# Substitutions in a minibinder against single-stranded DNA-binding protein

The target was single-stranded DNA-binding protein.

Target sequence: MNDIKLLGRLTGNPELKQSASGRVYAWFTVAVPRQNNREEADFIRCVAFDKLAQAIAQHCGKGRQVLAHGRLQVSTSTDAATQQTRYHHTVVVSNTHFLHDPNRATAAA

Starting binder sequence: SMRRRLLKRRTRELFARLVKAVIIKGKELGKEDEYMVFTIQMEEKIKEAFKNGSEGEFENIIQRMENFLARI

All structures and binding effects here are model predictions, and experiments might show otherwise.

## 1. Q41F and E44F

With Q41F and E44F in helix 2, the binder was predicted to bind far worse than its parent, the starting design. Binder Q41 had rested against target W27, while E44 had formed a salt bridge with target K17 and hydrogen bonds with Y25 and W27. Phenylalanine cannot replace those polar bonds, a possible reason why no reliable complex emerged.

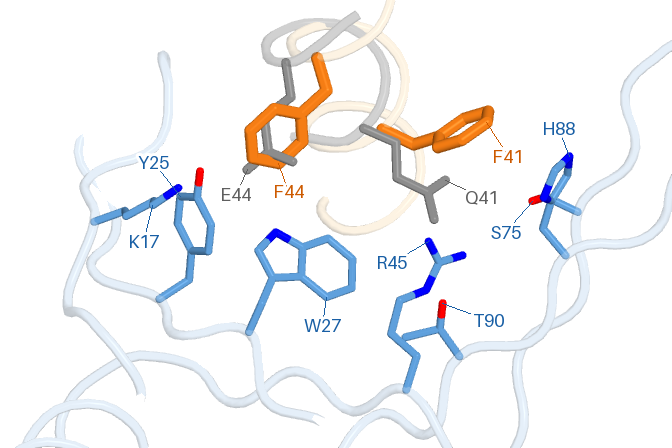
Q41F and E44F near target K17, Y25 and W27, with old side chains in gray, new ones in orange and target residues in blue. Only one of the repeated predictions is pictured each time, with dashes for its possible hydrogen bonds; only those that persist from model to model count as bonds in the text.

## 2. V37W, I40Y and N60L

In the candidate carrying V37W, I40Y and N60L, the modelled interaction was greatly weakened. In helix 2, binder V37 had lain against target F49 and Q73, and I40 against target Y25, W27 and F49; N60, in helix 3, had no consistent partner. The candidate could not be placed confidently, perhaps because bulky rings crowded this aromatic surface.

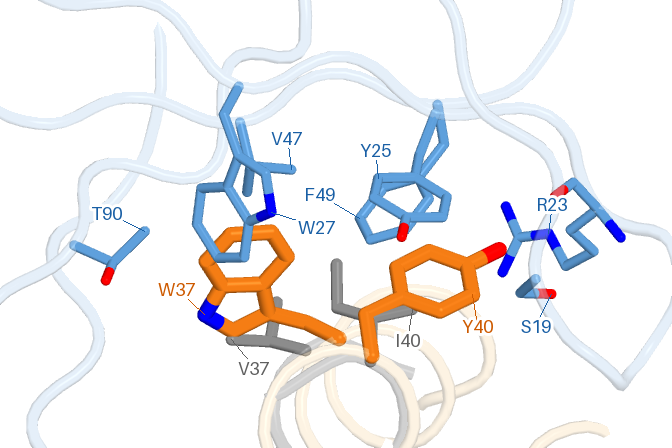
V37W and I40Y, overlaid on the parent's pose, near target Y25, W27 and F49.

## 3. I23P, G56L and E57D

In predicted binding, I23P, G56L and E57D together were a step backward from the parent. Binder position 23 lost its contact with target S21, as did M36, and binder E32 lost a backbone hydrogen bond with target R23. In helix 3, L56 reached target A80, while position 57 stayed unengaged. Proline interrupts helical hydrogen bonding and may have disturbed helix 1.

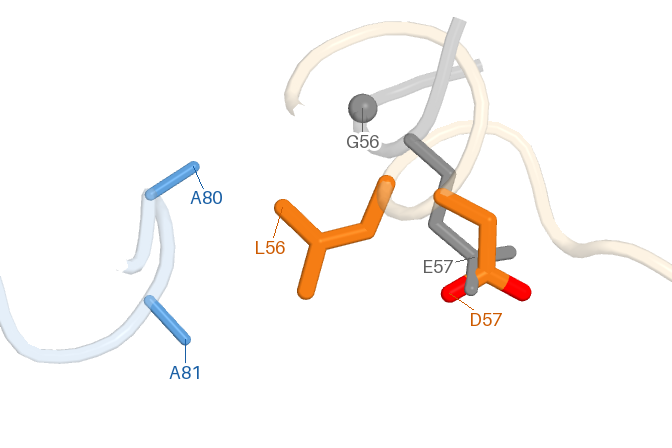
G56L and E57D near target A80 and A81.

## 4. I23N, E43I and R64Q

What I23N, E43I and R64Q did was sharply reduce predicted binding. Binder I23 had touched target S21, E43 had hydrogen-bonded to the backbone of target A20, and R64 had leaned on target S77. Isoleucine cannot supply that bond, but with three changes and no dependable structure, the cause remained unresolved.

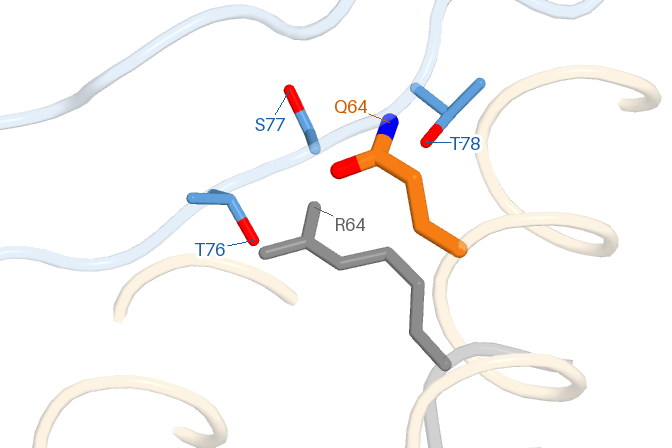
R64Q beside target T76, S77 and T78.

## 5. D33W and E44I

The computed consequence of D33W and E44I was much weaker binding. These two helix 2 acids had formed salt bridges with target R23 and K17, respectively. The candidate had no well-defined bound position, plausibly because hydrophobic side chains could replace neither the charges nor the hydrogen bonds of E44.

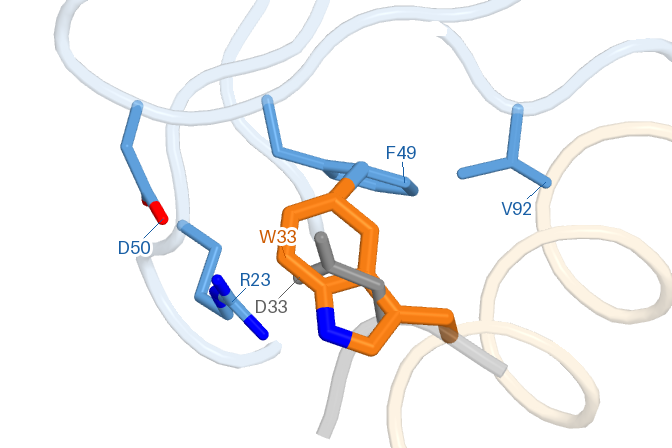
D33W near target R23, F49 and D50.

## 6. V37S and I40L

With V37S and I40L in place, the binder was expected to bind far worse, and its placement was uncertain. Serine offers little nonpolar surface to target F49, and leucine branches differently from the isoleucine that had fitted target Y25, W27 and F49. Alongside candidate 2, this suggested a patch sensitive to size and shape, although neither position was changed alone.

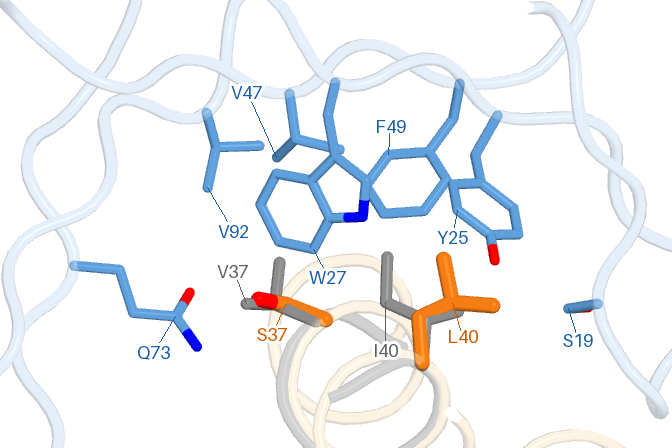
V37S and I40L, overlaid on the parent's pose, near target Y25, W27, F49 and Q73.

## 7. V19L, M36Q and R64T

In the V19L, M36Q and R64T candidate, the predicted interaction was weakened. Binder V19, in helix 1, had packed against target A20 and S21, whereas L19 only grazed A20. Binder F15, E32 and D33 lost contacts with target A20, R23 and F49, respectively.

Hydrogen bonds nevertheless appeared: binder Q36 to target S19 and S21, binder Q41 to target S75 and T90, and binder T64 and N60 to the target backbone at T78 and A80, respectively. Polar groups must shed water to pair, so these bonds may not have repaid the lost packing.

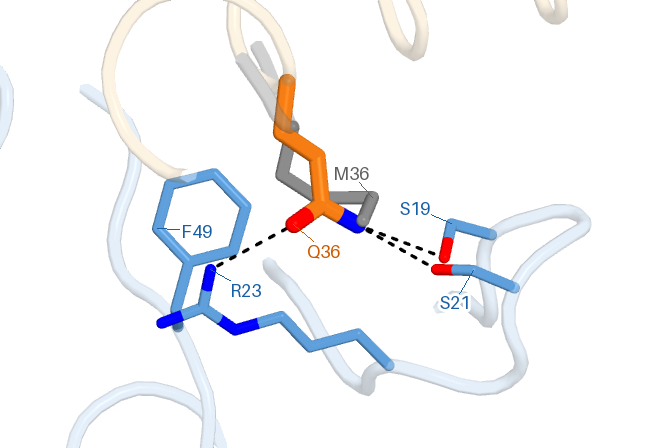
M36Q among target S19, S21, R23 and F49.

## 8. V19N, I23Y and D33L

In modelled binding, V19N, I23Y and D33L were a large step backward, with no trustworthy bound structure. The substitutions put a polar amide and a large ring where helix 1 had met the target's A20–S21 loop, and removed the acid paired with target R23. Any of them could have contributed.

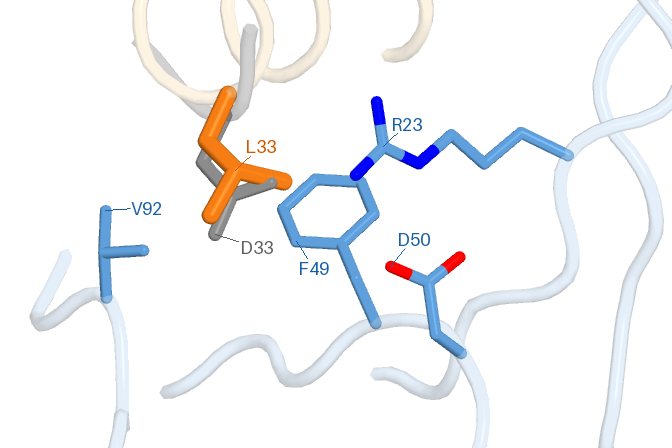
D33L near target R23, F49 and D50.

## 9. E32D

The effect of E32D was to reduce predicted binding. The shorter acid in helix 2 kept the backbone hydrogen bond with target R23, while binder M36 lost touch with target S21. A small shift in packing was possible, but the contacts offered no firm explanation.

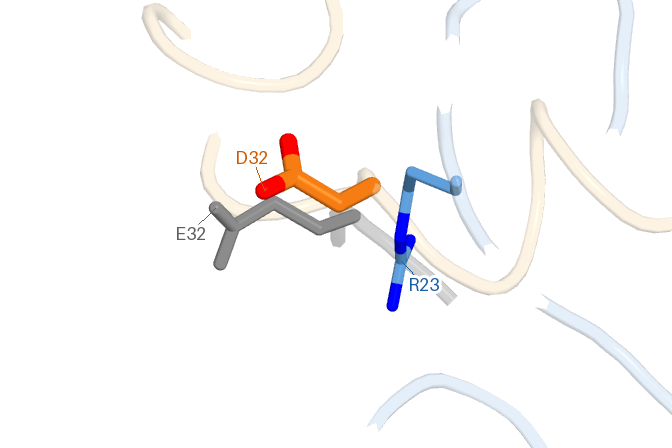
E32D beside target R23.

## 10. I23K, D33I and M36W

The predicted consequence of I23K, D33I and M36W was greatly weakened binding. Binder M36 had fitted among target S21, R23 and F49, where a rigid indole might be hard to accommodate. The candidate also put a charge at a packing position and, like candidates 5 and 8, gave up the partner of target R23. No reliable complex was available to separate these effects.

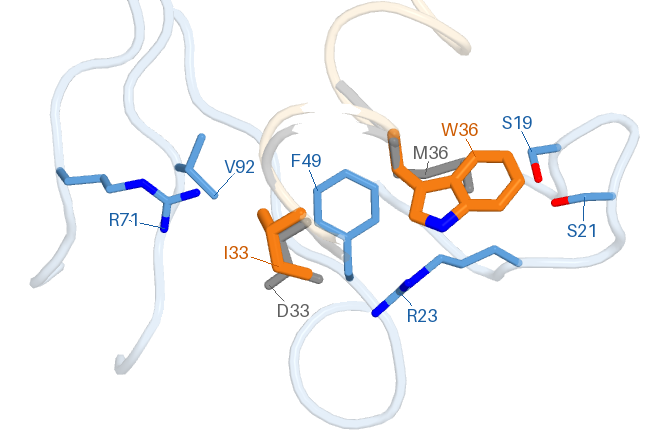
M36W and D33I near target S21, R23 and F49.

## 11. N60S and R64N

With N60S and R64N in helix 3, the binder was predicted to bind better, and this candidate became the parent. Unlike the parent's N60, S60 hydrogen-bonded to the backbone of target A80. Binder N64 kept the contact with target S77 and added a bond to the backbone of T78. Short polar side chains appeared to suit this stretch, although similar bonds had not offset the other changes in candidate 7.

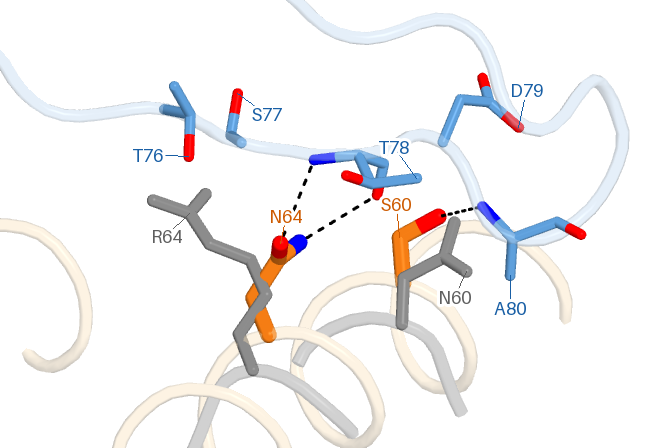
N60S and R64N along target S77, T78 and A80.

## 12. Q41M

In the Q41M candidate, the computed interaction was greatly weakened. Glutamine had rested on target W27, but methionine lay against target S75 and H88 instead. Binder F15, V19 and D33 also lost packing against target A20, S21 and F49, respectively. These distant losses suggested that the whole binder had shifted.

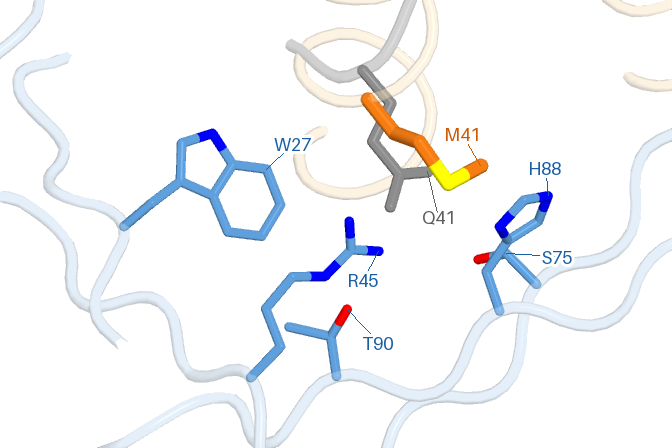
Q41M near target W27, S75 and H88.

## 13. S60L

In terms of predicted binding, S60L was a step backward. Leucine touched target T78 but lacked the hydroxyl to bond with the backbone of A80, and binder N64 lost its contacts with target S77 and T78. The larger side chain probably kept helix 3 from settling against this stretch.

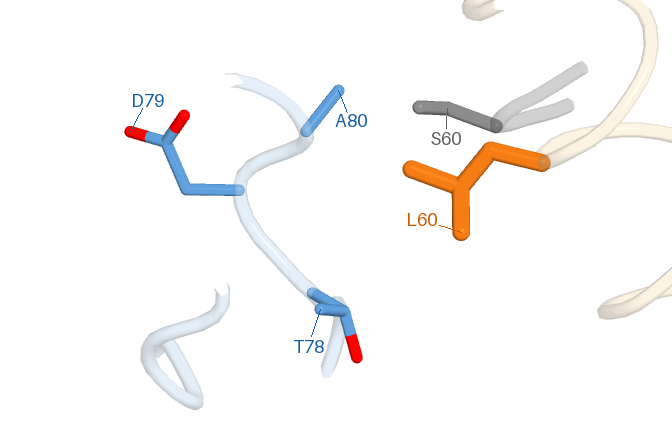
S60L beside target T78, D79 and A80.

## 14. T11I, Q41M and Q63L

What T11I, Q41M and Q63L did was boost predicted binding, and all three were carried forward. Binder position 11, in helix 1, had no lasting target contact before or after. In helix 3, L63 retained contact with target A80 and traded glutamine's hydrogen bond to target Q83 for packing against T78.

Binder M41 now kept the contact with target W27 while also reaching H88. Since Q41M alone had been strongly unfavorable, its effect seemed to depend on its companions. L63 may have seated the binder differently, but no candidate isolated it.

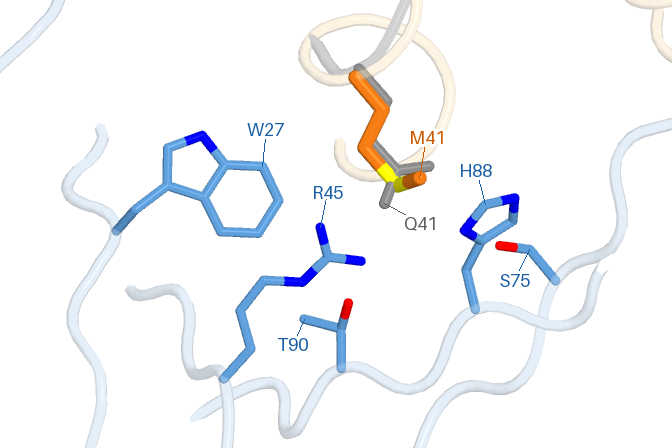
Q41M with target W27, H88 and T90.

## 15. T39M

The modelled consequence of T39M was stronger binding, and the substitution joined the parent. Binder T39, in helix 2, had made no consistent contact, whereas M39 reached target S21. The longer, flexible side chain probably filled space beside that loop.

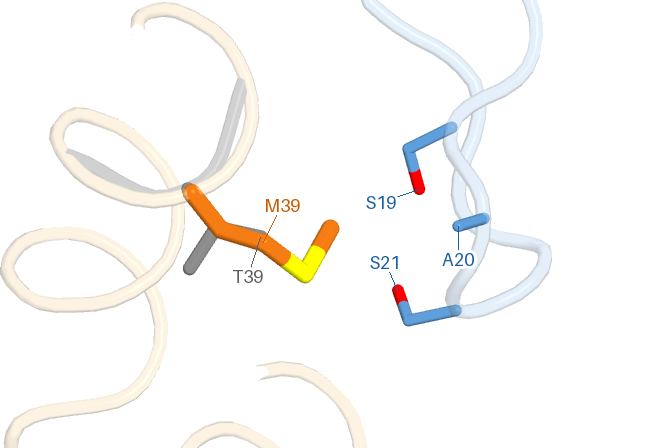
T39M beside target S19, A20 and S21.

## 16. D33V, V37Y and M39Y

With D33V, V37Y and M39Y in place, the binder was predicted to bind far worse, and the parent was retained. Valine could not form the salt bridge with target R23, and tyrosines replaced the residues lying against target F49 and Q73 (binder V37) and target S21 (binder M39). Lost charge pairing and crowding were both plausible, although the bound arrangement was too uncertain to tell.

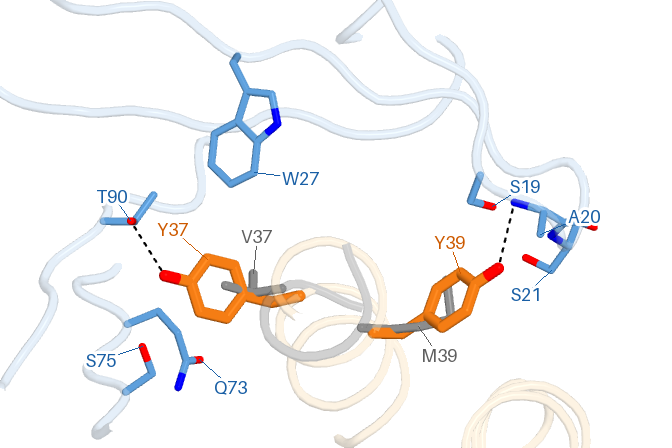
V37Y and M39Y near target S21, W27 and Q73.

## The final design and what the target favors

The best design was candidate 15, which carried T11I, T39M, Q41M, N60S, Q63L and R64N. It had a confidently modelled interface and was predicted to bind far better than the starting design.

Final binder sequence: SMRRRLLKRRIRELFARLVKAVIIKGKELGKEDEYMVFMIMMEEKIKEAFKNGSEGEFESIILNMENFLARI

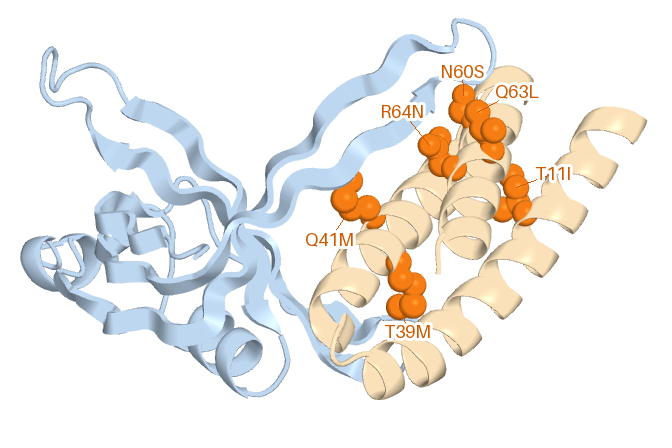
The final complex, with the target in pale blue, the binder in pale orange and side chains that differ from the start as orange spheres.

The predictions favored a binder whose helix 2 laid aliphatic side chains, M36, V37 and I40, across the aromatic surface of target Y25, W27 and F49. Acids flanked this core: binder D33 paired with target R23, E44 with target K17, and E43 hydrogen-bonded to the backbone of target A20. These positions were changed only in combinations, so their individual importance remained an inference.

Around the core, the models favored nonpolar binder residues F15, V19, I23 and M39 against the target's A20–S21 loop. Along target S77 to A80, they favored small polar residues at binder positions 60 and 64 to bond with the backbone. Binder M41 was favored only in the company of I11 and L63, where it still touched target W27.

The predictions argued against combinations that put large rings into the contact face of helix 2, removed its salt bridges, or placed proline or polar residues at the contacts of helix 1. They also disfavored leucine at binder position 60 and even the conservative E32D. New contacts tended to help when the existing packing was preserved.